Q: The target is a transcriptional repressor from a Chloroflexota bacterium: MVETPTQAALQQTGVRLTPQRLAIAGLLSQTGKEASAQEVYDRVRRRHPYIGRATVFRSLDRLVAAGLAQRLERPGHVSAYVWCEPGHHHHLICTTCRNVEDLGEDAVAPLAASIAHERGFRVDHATLDFYGECRNCSSRHGRGKPVATRKRKELTNRASR

The starting design is a 90-residue minibinder: GRRYRIRITFRPVVNGVETTQIEEYVVEESELPFVVDVEVDGIIIRITIELESENDLDLFYEPLNASEEEMTKLFPNGMNDEEIEPLSSQ

In silico complex, binder last:
Amino acid sequence: MVETPTQAALQQTGVRLTPQRLAIAGLLSQTGKEASAQEVYDRVRRRHPYIGRATVFRSLDRLVAAGLAQRLERPGHVSAYVWCEPGHHHHLICTTCRNVEDLGEDAVAPLAASIAHERGFRVDHATLDFYGECRNCSSRHGRGKPVATRKRKELTNRASR
Amino acid sequence: GRRYRIRITFRPVVNGVETTQIEEYVVEESELPFVVDVEVDGIIIRITIELESENDLDLFYEPLNASEEEMTKLFPNGMNDEEIEPLSSQ
Repeated sequence: MVETPTQAALQQTGVRLTPQRLAIAGLLSQTGKEASAQEVYDRVRRRHPYIGRATVFRSLDRLVAAGLAQRLERPGHVSAYVWCEPGHHHHLICTTCRNVEDLGEDAVAPLAASIAHERGFRVDHATLDFYGECRNCSSRHGRGKPVATRKRKELTNRASR
Repeated sequence: GRRYRIRITFRPVVNGVETTQIEEYVVEESELPFVVDVEVDGIIIRITIELESENDLDLFYEPLNASEEEMTKLFPNGMNDEEIEPLSSQ
């Protein structure tokens, strides 16, 4: 029997392996999008109607605790979840289509180094999520040239809505 | 030891009517993992309660005598809700 990457990841972290948890983790890992707990529940129920809401919500929390998912904040104080492969702690989240793109440590390392240099602050860990509009969604608005993207520091309070 | 009140509300649909069956336990941390088998309309469900971390429990539900199809027939709107309340440490 060939284990799926999701099944192998669950076993390696010591998370208790159940059919319900596999279904939840599989949905989250294969979508490539962030999803709220309610959205995960609605999708899981289509194939597994007996799985209760509490099981879904708790399973998502356990995936986060195990480092296999990351909790994000949507506007309006709604938590969302994204599958988190090892070493992937930074994301670009499209607020139009909900697609999630991983942003590697190399893109963030210069910022961490700048902070350490300018402030004398040792950065042990960083998690950075950027909310905006992906190229595909931006191109649907344009009549002519693509929307120019600029790196701009956002006040972090927008990410916590 | 620390104690927890755990209330599980199963919501089976029997003869087209959704009903409730409430299971309530008070367990001490020293009794974890706590395992109990409950019967809901002929289906036996094993409930396992484990300590995940301080003040945080994990719950698992395993049908012992039912297929997924049978579970879906009994619980077409989801099997249960849960309430977990830490009790005093006195």

How does it sit?

A: All structures and binding outcomes here are computed predictions, not measurements. The binder's Glu50, Asp56, Asp58 and Glu82 form salt bridges across an arginine-rich target surface comprising Arg16, Arg21, Arg58 and Arg62. A binder helix and the loop after it cover the target's Pro49 and Tyr50. Each variant is built on the best design so far, the parent, and compared with it.

Q: What does N80S/E82D do?

A: It is predicted to strengthen binding and becomes the parent. Loop residue Asn80 only grazes the target, whereas Ser80 makes a backbone-to-backbone hydrogen bond with target Arg53. On the adjoining strand, the shorter Asp82 gives up packing on target Ala54 but keeps the Arg58 salt bridge. The whole pose shifts, and neither swap can be credited alone.

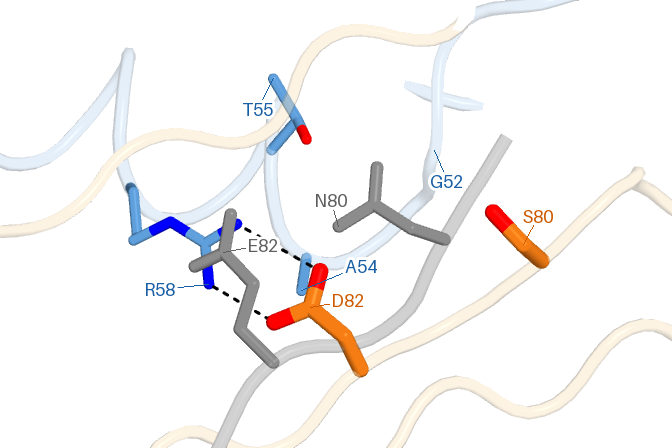
E82D and N80S, with old side chains in gray, new ones in orange, and target Gly52, Ala54, Thr55 and Arg58 in blue. Only one of the repeated predictions is pictured each time, with dashes for its possible hydrogen bonds; only those that persist from model to model count as bonds in the text.

Q: And L59Q/E68W?

A: Predicted affinity falls sharply. In the parent, strand residue Leu59 hydrogen-bonds through its backbone to target Thr55, and helix residue Glu68 rests against target Pro49. The variant cannot be placed reliably, so its contacts offer no explanation.

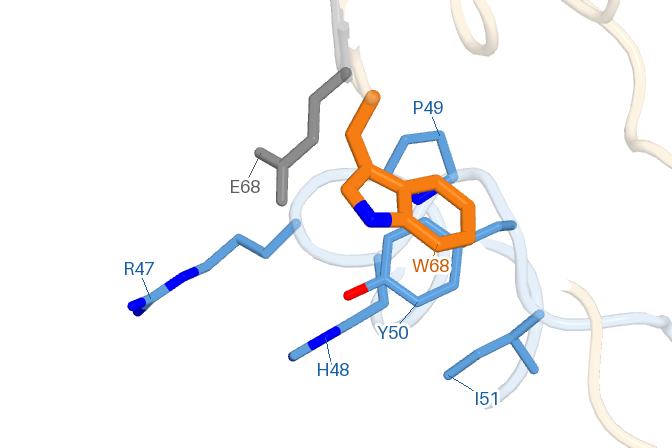
E68W laid onto the parent's pose, beside target residues Arg47 through Ile51.

Q: How about Y61V/S80T?

A: A large predicted loss. On its strand, Val61 settles against target Tyr50, which Tyr61 only brushes, but Thr80 loses the backbone bond to target Arg53. Threonine's branch may disturb the loop, though removing the aromatic ring could also matter.

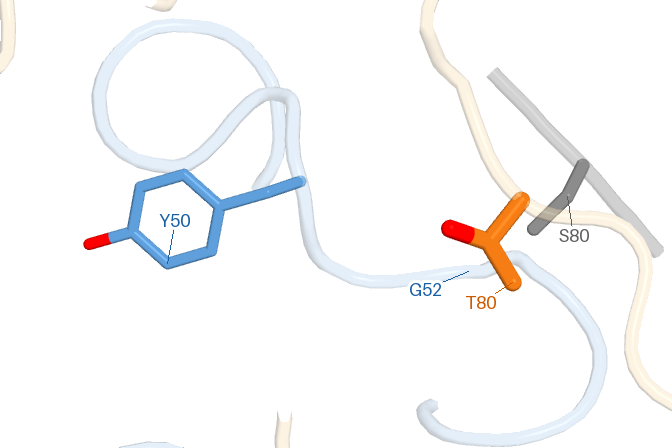
S80T near target Tyr50 and Gly52.

Q: What happens with M79R?

A: The modelled interface improves, and the swap is carried forward. In the loop, Met79 lies against target Tyr50, while Arg79 merely skims target Tyr41, so the benefit may be indirect. The backbones of binder Leu59 and Tyr61 now bond to target Gln20, and binder Phe60 meets target Arg21, although some other contacts lapse.

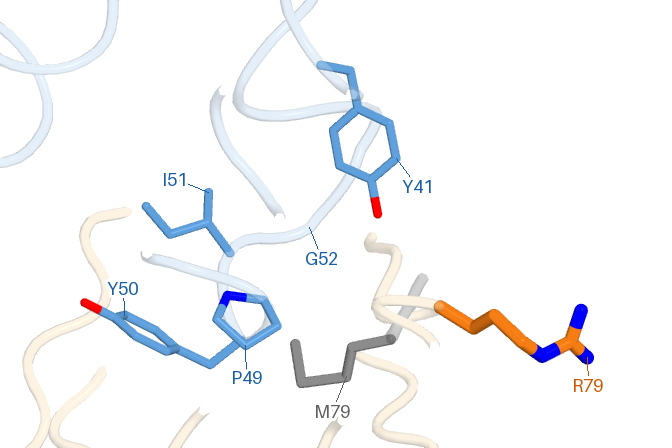
M79R with target Tyr41, Pro49 and Tyr50.

Q: What about E52M/I84Y?

A: This pair is predicted to weaken binding greatly. Both sit on strands. Met52 stays against target Arg62 but lacks Glu52's salt bridge to target Arg21, and Tyr84, like Ile84, lies on target Arg58. Binder Asp58 trades its Arg58 bridge for one with Arg21. Either swap could be responsible.

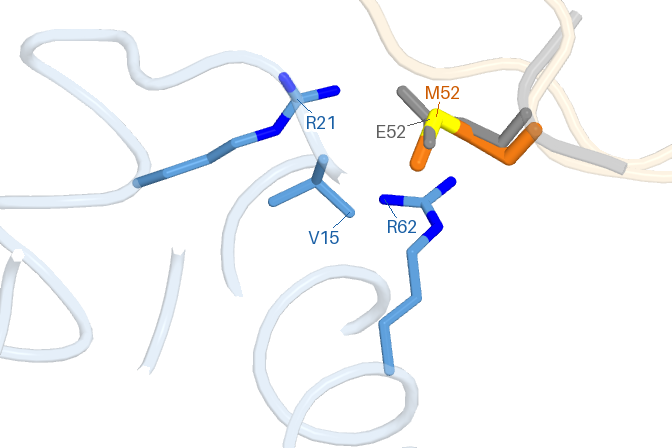
E52M among target Val15, Arg21 and Arg62.

Q: And I84Y alone?

A: The predicted loss is again large, so this swap could account for the previous result. Tyr84 still meets target Arg58, but binder Asp58 loses its bridge to that arginine, and binder Tyr61 loses contact with target Ile51 and its bond to Gln20. The bulkier ring may unsettle how the binder sits.

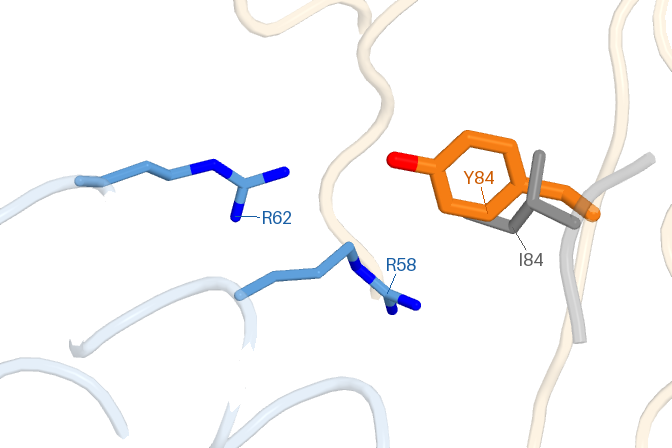
I84Y beside target Arg58 and Arg62.

Q: How does E50V/F75A fare?

A: The modelled interface deteriorates. Uncharged Val50 cannot keep Glu50's salt bridge from the strand to target Arg16. In the loop, Phe75 covers target Pro49 and Tyr50, whereas Ala75 hardly reaches Pro49. Both losses plausibly contribute.

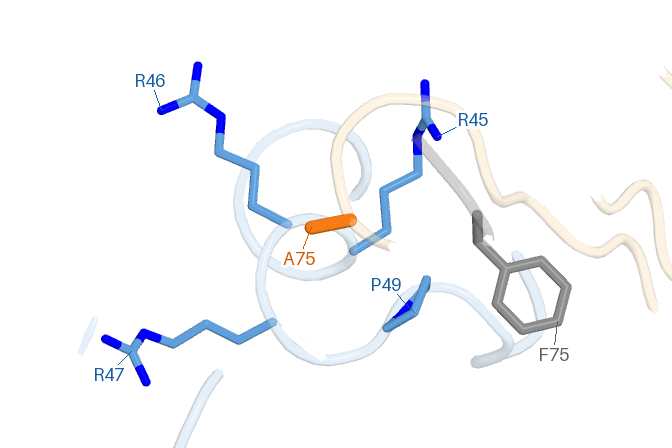
F75A, with the parent laid onto the variant's pose, near target Arg45, Arg46, Arg47 and Pro49.

Q: What does E52W give?

A: Predicted affinity falls. Trp52 lies against target Val15 as well as Arg62 but forfeits Glu52's bridge to Arg21, and binder Tyr61 and Thr72 lose some packing. The added nonpolar contact apparently does not repay the cost of fitting a large, rigid ring.

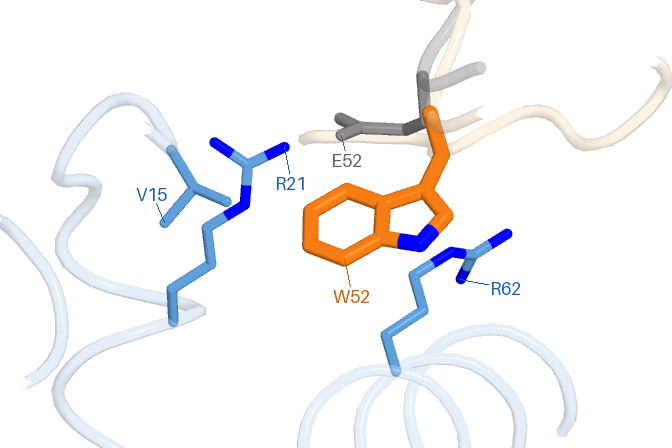
E52W with target Val15, Arg21 and Arg62.

Q: And D56G/L59F?

A: The modelled interface deteriorates severely. Gly56 loses Asp56's salt bridge to target Arg62, and neighboring Leu57 loses its backbone bond to that arginine. Phe59 leans on target Arg58, replacing Leu59's backbone bond to target Gln20. Flexible glycine may loosen this strand, but the two effects are not separated.

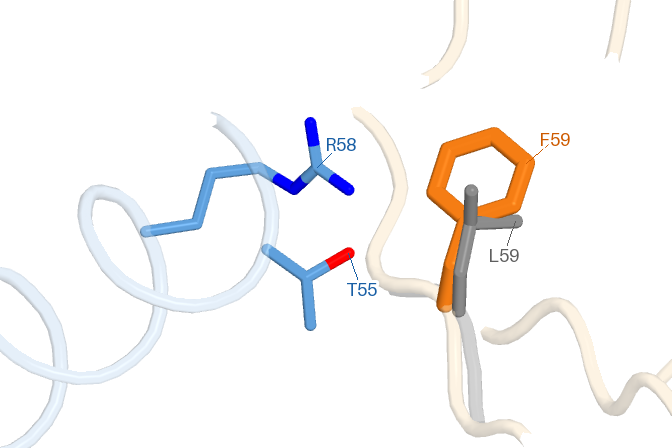
L59F near target Thr55 and Arg58.

Q: What about reverting with D82E?

A: That is a large predicted loss. Asp82 hydrogen-bonds to the backbone and side chain of target Thr55 and pairs with Arg58, while the Glu82 variant has no dependable pose. The charge is unchanged, which suggests that the present arrangement, unlike the starting one, needs the shorter acid.

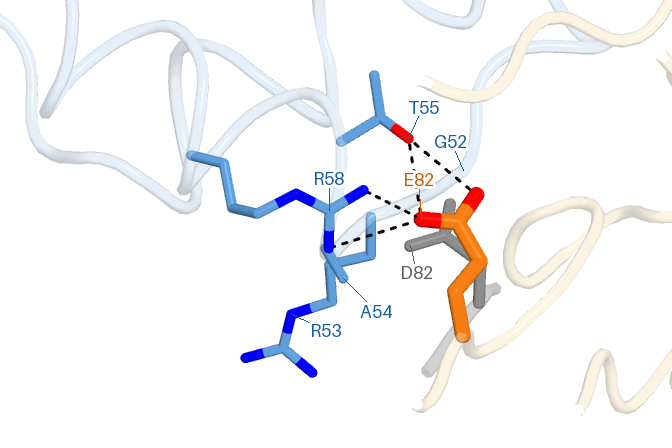
D82E alongside target Ala54, Thr55 and Arg58.

Q: What does E68D do?

A: Predicted affinity falls steeply. Glu68 both lies along target Arg47 and forms a salt bridge with it. Aspartate may be too short to do this from the helix, though no trustworthy pose emerges to check.

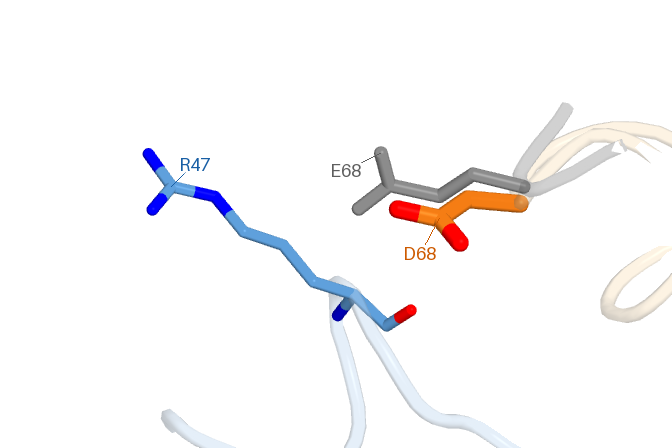
E68D beside target Arg47.

Q: And E68F/D82E?

A: It is predicted to weaken binding greatly. The swaps replace the parent's partners for target Arg47, Thr55 and Arg58, and the binder's placement becomes uncertain. D82E alone already gives a large predicted loss, so this says little about Phe68.

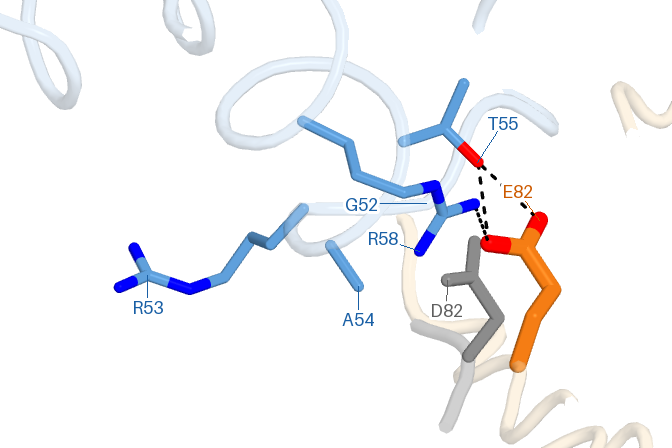
D82E with target Gly52 through Thr55, and Arg58.

Q: How about Y61F?

A: A predicted loss. Phe61 keeps the backbone bond to target Gln20 and the packing on Tyr50, Ile51 and Thr55, but leaves Gly52. Binder Thr72 and Ile84 also lose packing. Tyrosine's hydroxyl may help seat the ring, although no specific bond explains this.

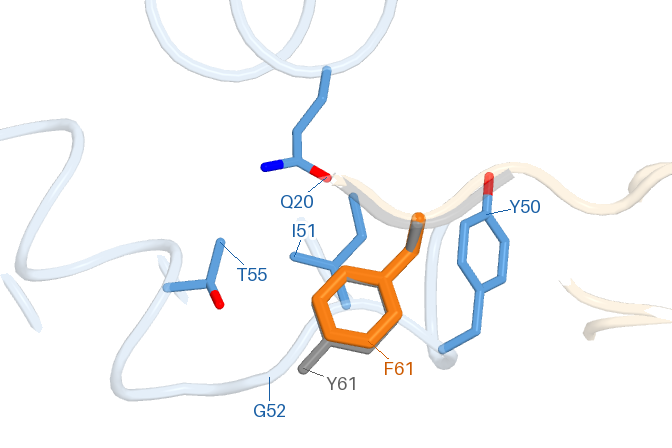
Y61F among target Gln20, Tyr50, Ile51, Gly52 and Thr55.

Q: What happens with D56N/F75A?

A: The modelled interface deteriorates sharply. Neutral Asn56 cannot keep Asp56's salt bridge to target Arg62, and Ala75 only grazes target Pro49 and Tyr50, which Phe75 covers. Both charge and ring probably matter, but neither swap is isolated.

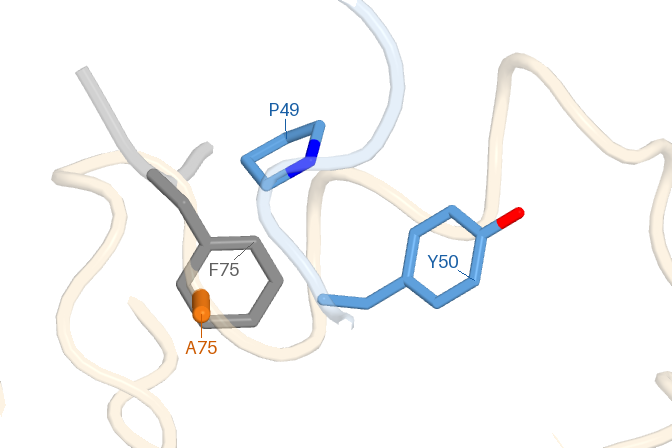
F75A near target Pro49 and Tyr50.

Q: And E52M/F60I?

A: Predicted affinity rises, and both swaps are kept. Met52 replaces Glu52's salt bridge with packing along target Arg21, while touching Val15 and Arg62. On the next strand, Ile60 retains Phe60's contacts with target Thr18 and Arg21. Binder Glu50 and Asp58 now pair with Arg21, perhaps making an acid at 52 dispensable. Asp58 loses its bridge to target Arg58 here too, so that change alone cannot explain the earlier losses. The credit belongs to the pair.

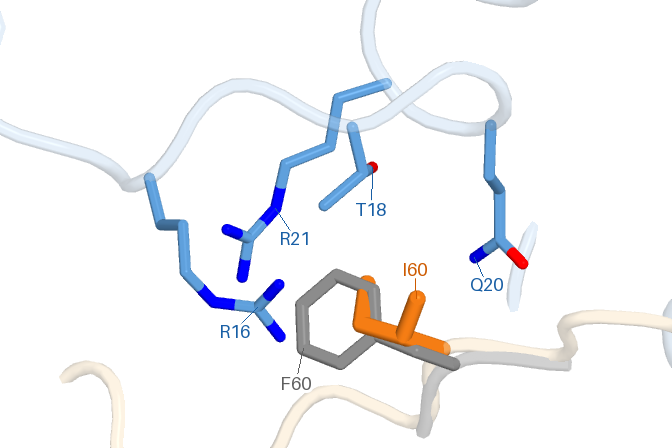
F60I with target Arg16, Thr18, Gln20 and Arg21.

Q: Which design is best overall?

A: The one carrying E52M/F60I/M79R/N80S/E82D, a large predicted gain over the start with a confidently modelled interface: GRRYRIRITFRPVVNGVETTQIEEYVVEESELPFVVDVEVDGIIIRITIELMSENDLDLIYEPLNASEEEMTKLFPNGRSDDEIEPLSSQ

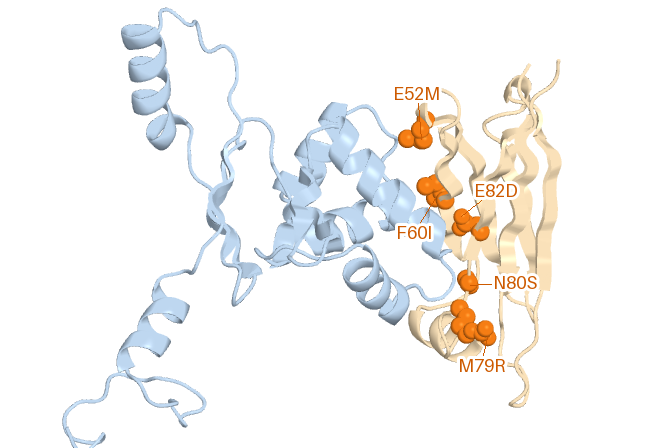
The whole final complex, with the target pale blue, the binder pale orange and side chains that differ from the start as orange spheres.

Q: What does this target want from a binder?

A: The predictions favor acids facing its arginines: binder Glu50 at Arg16 and Arg21, Asp56 at Arg62, Asp58 at Arg21 and Arg62, Glu68 at Arg47, and Asp82 at Arg58. Length matters as well as charge, with glutamate preferred at 68 and aspartate at 82.

They also favor binder Tyr61 against target Tyr50 through Gly52, and the pairing of binder Met52 and Ile60 along target Arg21. In the binder's loop, the preferred set is Phe75 over target Pro49 and Tyr50, arginine rather than methionine at 79, and a small Ser80 whose backbone bonds to target Arg53.

They argue against tryptophan at 52, tyrosine at 84 and removing the hydroxyl at 61. Neutralizing the acids at 50 or 56, or trimming Phe75, also looks unfavorable, though that evidence comes only from paired swaps.